# A nanobody against the RCK C-terminal domain of VV1438

The starting design is a nanobody that lays its three CDR loops and part of its framework across the RCK C-terminal domain of VV1438, a putative transport protein from Vibrio vulnificus.

Target sequence: KEVFDRNLLDLRIVEEEIVVKSDAIAGKRLSDLNLSEYGCFLNRVIRAQIEMPMDLDIVLAKGDILQVSGEKSRVHGLAERIGF

Starting design: EVQLVESGGGLVQAGGSLRLFCAASGFTSDPYAMAWLRQAPGKRREWVALIYDDGLTLYAKSVKDRFTISRDNAKNTVSLQMNSLKPEDTAIYFCAKQYRSGSAWLQSWGQGTQVTVSS

This is the structural model for those sequences.
Amino acid sequence: KEVFDRNLLDLRIVEEEIVVKSDAIAGKRLSDLNLSEYGCFLNRVIRAQIEMPMDLDIVLAKGDILQVSGEKSRVHGLAERIGF
Amino acid sequence: EVQLVESGGGLVQAGGSLRLFCAASGFTSDPYAMAWLRQAPGKRREWVALIYDDGLTLYAKSVKDRFTISRDNAKNTVSLQMNSLKPEDTAIYFCAKQYRSGSAWLQSWGQGTQVTVSS
């Protein structure tokens, strides 16, 4: 659906859950994801339905869920990197 | 090592205004993004407003046009002007900043400040 006012920016915060699927990401530390390069804040990491402590530099595993927030295109860019 | 202290919370009647402040210490002067988030009883934390280092601001749908985030990088502060407050805005409000440790980017939150909006 096309919005007639295309010159208006979507300035709303989006929140997405991204499942870690990539072999390039699984096995890396949370701090190594460079979330700030994408301009995304991390809300929580969920593993087996348990919220993991974010003050620990956990090692990500396939199936981990990253809940992130930020500007729409930045969140989408992060999801493409992590979720493939 | 990064400490964030929120202030400015309190009790206010619906329709009123409050201004929240966040002071930070112990981190570099060039954070990529700063933000406010809130948590109401029985609900998950939600991001309320974000401000990027280029000045771009974003808001949750529920607060757009009522809240304004601003930052002062020289003083290492971020603030949130909250107007037209509703009982639904009742929550503990936290500020957040991203920072670097070595080559990694991290984020930190403060202890929070209570905002209560009475009907």

Residues are numbered sequentially along each chain, not by an antibody scheme. The binder's Ala33, Ala35, Trp47, Leu50, Gln98 and Gln107 gather around Phe41, on a target strand. To one side, binder Tyr59 pairs its backbone with the target loop carrying Leu11 and Ile13. All structures and binding effects described here are computed predictions, and none has been measured.

## CDR3 and CDR1 around the target's Phe41

What does A104H do in CDR3?

Result: It is expected to help, and it enters the working design. Ala104 only grazes target Ser31, whereas histidine rests against it and hydrogen-bonds to target Asp32. The longer, polar side chain probably reaches partners on this helix that a methyl group cannot.

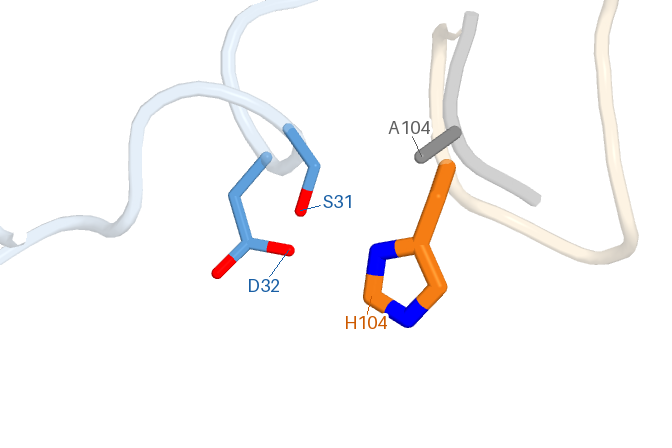
A104H beside target Ser31 and Asp32, with the old side chain gray, the new one orange and target residues blue. Dashes in these pictures mark polar contacts in a single prediction; a bond that most other predictions lack is treated as absent in the text.

How does Q98R, in the same loop, fare?

Result: The model finds this variant far less likely to bind. Gln98 lies against target Ser36 and Phe41 and hydrogen-bonds to the backbone of target Cys40. With arginine, no reliable placement emerges, perhaps because a long, charged side chain does not fit the amide's space. Glutamine stays.

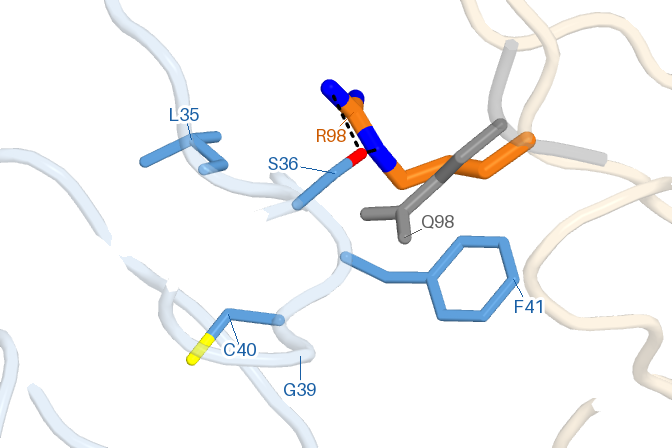
Q98R with target Ser36, Cys40 and Phe41.

What follows from Q107Y, further along CDR3?

Result: A large predicted loss. Gln107 touches target Phe41 and Leu42 and hydrogen-bonds to the latter's backbone. The tyrosine variant cannot be positioned with confidence, which suggests that a rigid ring is hard to accommodate here.

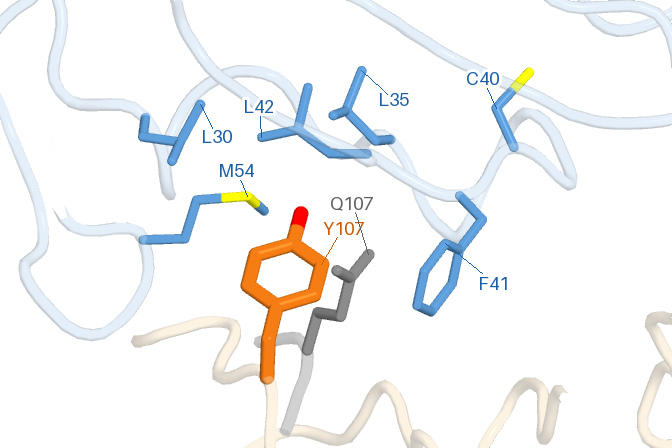
Q107Y among target Cys40, Phe41, Leu42 and Met54.

Does M34E in CDR1 make a difference?

Result: Predicted binding is about the same, so methionine remains. Either residue merely brushes target Phe41, and a new contact between binder Trp105 and target Leu42 brings no evident benefit.

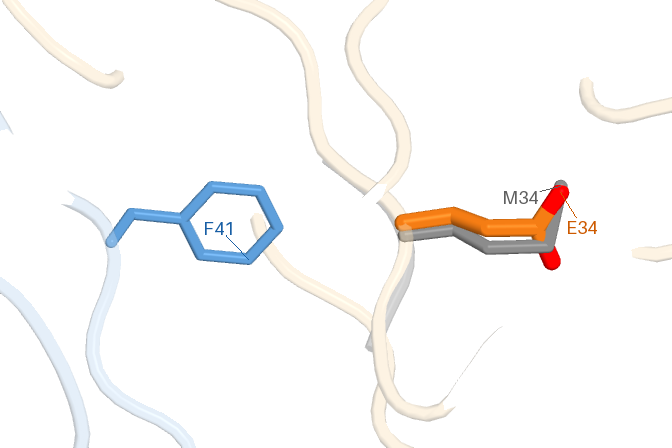
M34E near target Phe41.

What happens with the branched side chain of Q107V?

Result: It is expected to hurt badly, and the model settles on no dependable complex. Valine's side chain cannot make glutamine's hydrogen bond to the backbone of target Leu42. Since both a larger and a smaller residue do poorly, glutamine's reach and flexible polar tip probably matter together.

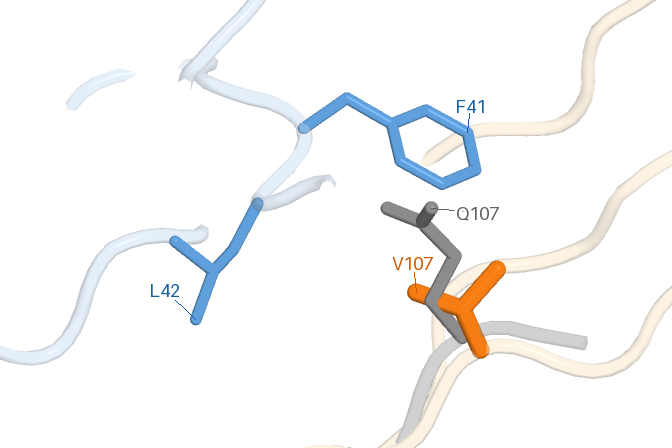
Q107V with target Phe41 and Leu42, the old binder laid onto the new pose.

What about K97F at the base of CDR3?

Result: A slight predicted loss, so lysine is retained. Neither residue makes much contact with target Phe41. Elsewhere, binder Trp47 gains contacts, but binder Arg45 loses its salt bridge to target Glu51 and its hydrogen bond to the backbone of target Asn43. The cost may therefore be indirect.

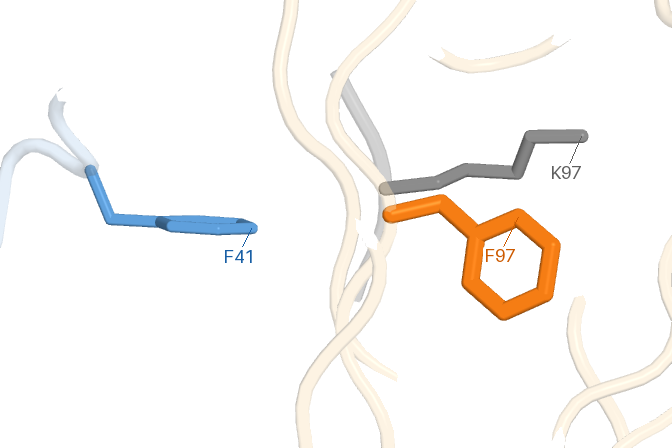
K97F near target Phe41.

How does A33N in CDR1 affect the design?

Result: By the model, the variant is more likely to bind, and it becomes the working design. Alanine sits against target Phe41, while asparagine only skims target Ser36, Gly39 and Phe41, so local contacts do not explain the gain. Neighbours may contribute: binder Tyr52 now meets that phenylalanine, and binder Trp47 trades a hydrogen bond to target Asn43 for one to the backbone of target Leu42.

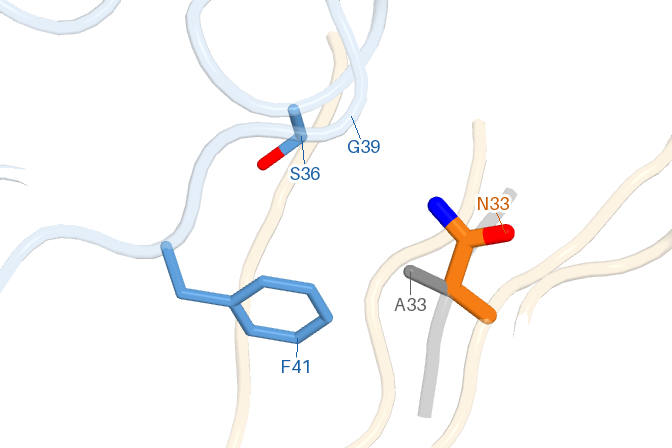
A33N beside target Ser36, Gly39 and Phe41.

And if N33I makes that position hydrophobic?

Result: Little change is predicted, and asparagine stays. Isoleucine fits more closely against target Gly39, Cys40 and Phe41, but binder Trp47 comes off target Phe41 and binder Leu50 off target Ile13. The added and lost packing may cancel.

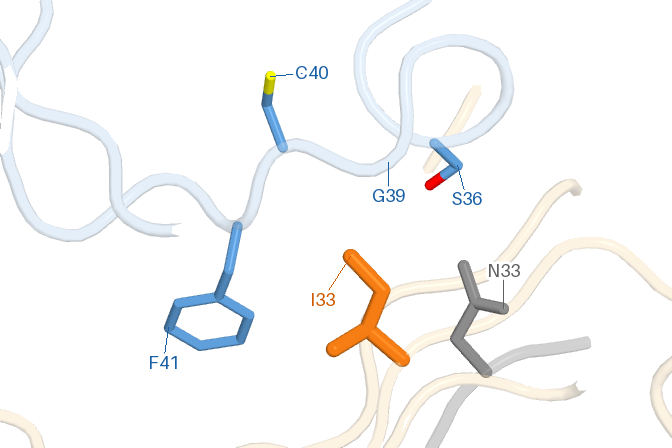
N33I with target Gly39, Cys40 and Phe41.

## CDR2 at the target's Leu11 loop

What is the effect of L58S?

Result: It is expected to hurt. Leu58 nestles against target Leu11, Arg12 and Glu71. Serine instead touches target Ile13 and hydrogen-bonds to the backbone of target Leu11, while binder Arg45 loses its salt bridge. The new hydrogen bond seems a poor exchange for leucine's nonpolar bulk.

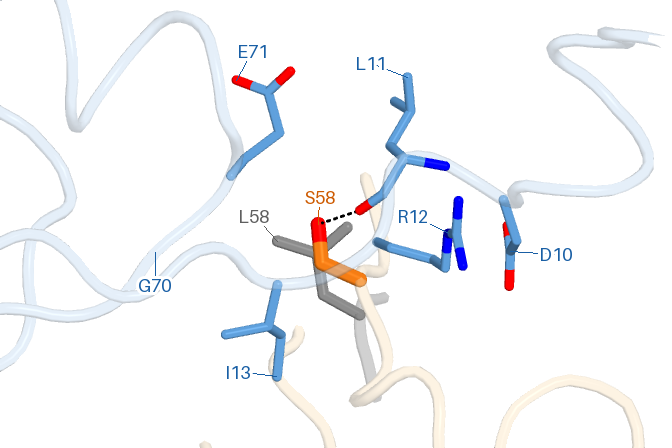
L58S among target Leu11, Arg12, Ile13 and Glu71.

How does L58R compare with the working design?

Result: A large predicted loss, with no trustworthy bound arrangement. Arginine would bring positive charge near target Arg12, so repulsion may compound the loss of leucine's fit. Leucine is kept.

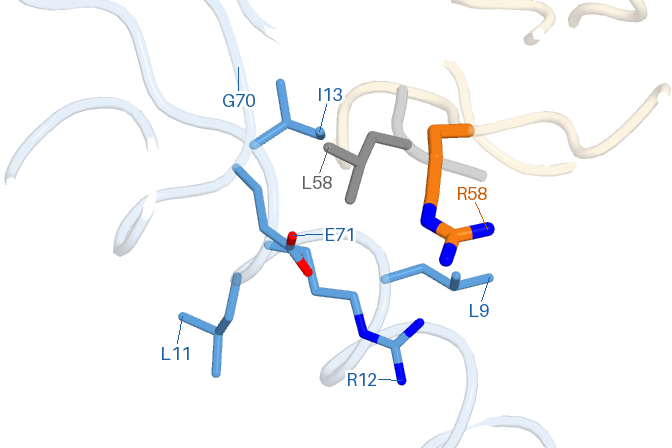
L58R among target Leu11, Arg12 and Glu71.

## Across the CDR face

What does an aromatic ring do in CDR1, with M34F?

Result: The model rates binding about equally likely, and the mutation is not kept. Phenylalanine, like methionine, scarcely reaches target Phe41. Binder Asp54 gains a salt bridge to target Lys1, but hydrogen bonds are lost elsewhere. With glutamate also making no difference, this side chain appears to matter little to the interface.

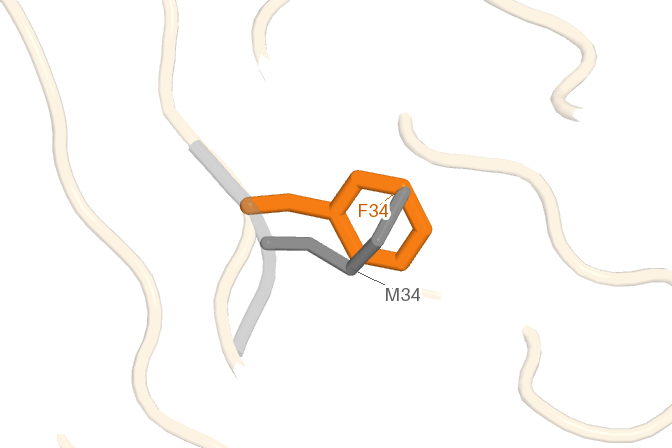
M34F, with no target residue close enough to be drawn.

What if L106G removes a CDR3 side chain?

Result: A predicted gain, carried into the working design. Leucine grazes target Ser36, and glycine only grazes target Leu56. However, binder Asn33 now rests on target Phe41, binder Trp47 regains its hydrogen bond to target Asn43, and binder His104 returns to target Ser31. Glycine's small size or backbone freedom may let these residues settle.

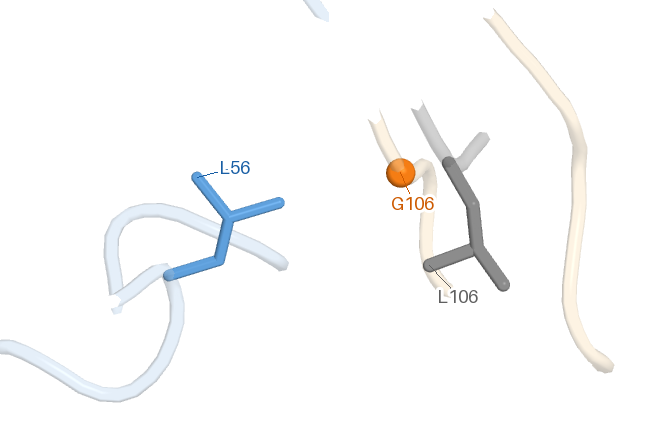
L106G near target Leu56.

How does W105L, next door, turn out?

Result: It is expected neither to help nor to hurt, so tryptophan stays. Trp105 hydrogen-bonds to the target backbone at Leu30 and Ser31 and lies against target Ser31, Asn34, Leu35 and Leu56. Leucine contacts target Asp55, Leu56 and Asp57 instead, apparently a comparable resting place.

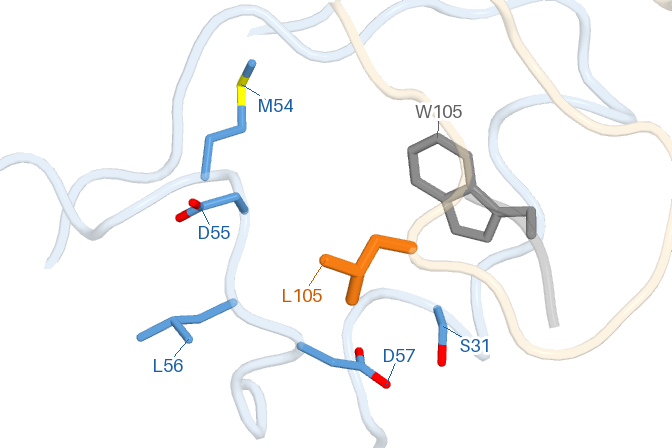
W105L with target Ser31, Asp55, Leu56 and Asp57, the old binder laid onto the new pose.

What comes of Y52T in CDR2?

Result: Modelled binding hardly changes, and the working design keeps tyrosine. Tyr52 hydrogen-bonds to the backbones of target Gly39 and Glu71 and also leans on target Phe41 and Arg74. Threonine only just reaches target Gly39 and Arg74. The contacts do not explain why giving up so much costs so little.

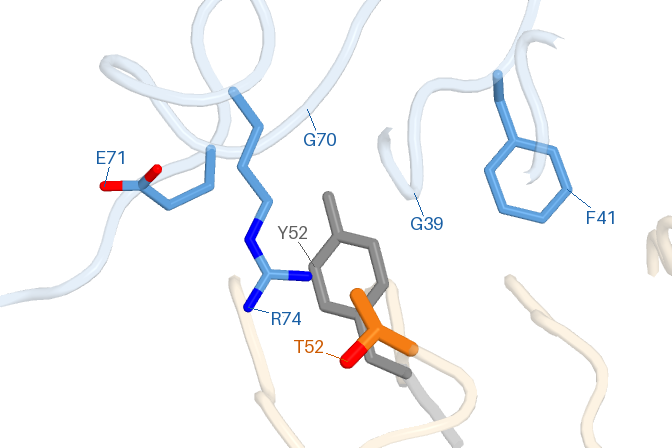
Y52T among target Gly39, Phe41, Glu71 and Arg74.

What does Q107Y do now that the binder carries Asn33 and Gly106?

Result: The variant is less likely to bind, by the model, and is set aside. This time it does find a pose, with tyrosine against target Phe41 and hydrogen-bonded to the target backbone from Cys40 to Leu42, where glutamine bonds only to Leu42. Yet binder Asn33 loses its packing, binder Arg45 its salt bridge and binder Trp47 its bond to target Asn43. The ring may fit only at the expense of other contacts.

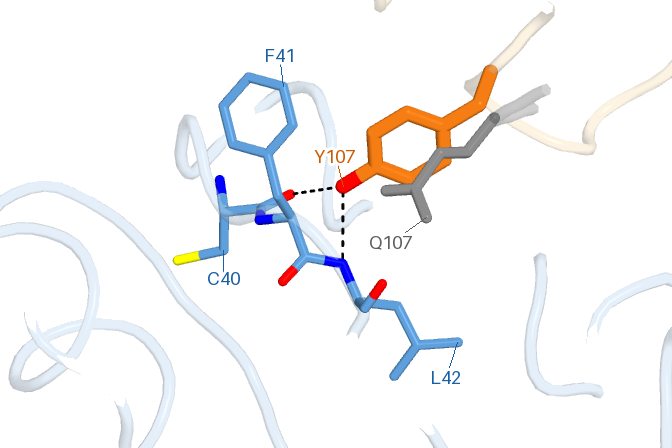
Q107Y beside target Cys40, Phe41 and Leu42.

What happens when W105Y swaps one aromatic residue for another?

Result: Probably a predicted loss, so the mutation is left out. Tyrosine lies along the target's Met54 to Asp57 stretch, hydrogen-bonding to backbone there instead of at target Leu30 and Ser31. Binder Arg45 and Trp47 both lose their bonds to target Asn43, which may outweigh the new contacts.

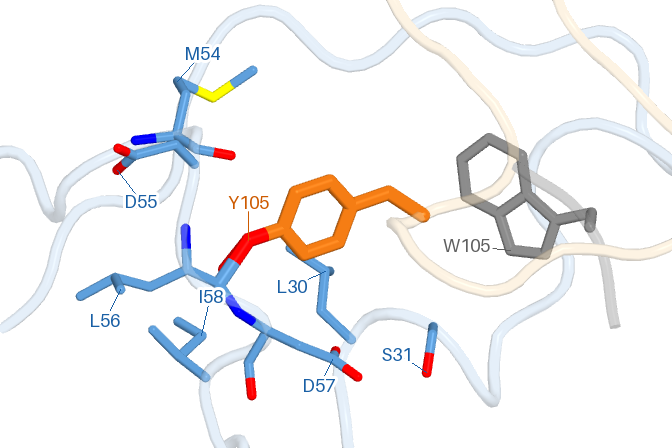
W105Y with target Leu30, Ser31 and Met54 to Ile58, the old binder laid onto the new pose.

## The whole interface

The best design overall carries A33N, H104 from the A104H mutation, and L106G. By the model, it is far more likely to bind than the starting design, and its interface is predicted with moderate confidence.

Final design: EVQLVESGGGLVQAGGSLRLFCAASGFTSDPYNMAWLRQAPGKRREWVALIYDDGLTLYAKSVKDRFTISRDNAKNTVSLQMNSLKPEDTAIYFCAKQYRSGSHWGQSWGQGTQVTVSS

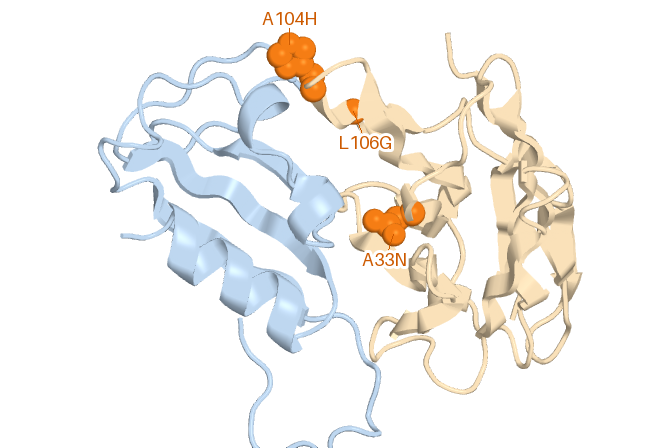
The final complex, with the target pale blue, the binder pale orange and the side chains that differ from the start as orange spheres.

The predictions favor a binder that surrounds target Phe41, here with residues including Trp47 and Leu50, and reaches the neighbouring target backbone with glutamines at 98 and 107. They also favor leucine at binder position 58 against the target's Leu11 loop, histidine at 104 facing target Asp32, and glycine at 106. At binder position 33, asparagine improves on alanine and isoleucine does about as well. Binder positions 34 and 52 tolerate the replacements tried, and 105 accepts tryptophan or leucine.

In the binder, the predictions argue against arginine at 58 or 98, serine at 58, and tyrosine or valine at 107, with a milder case against phenylalanine at 97 and a less certain one against tyrosine at 105. They also discourage gaining local hydrogen bonds at the expense of the framework's contacts with target Asn43 and Glu51.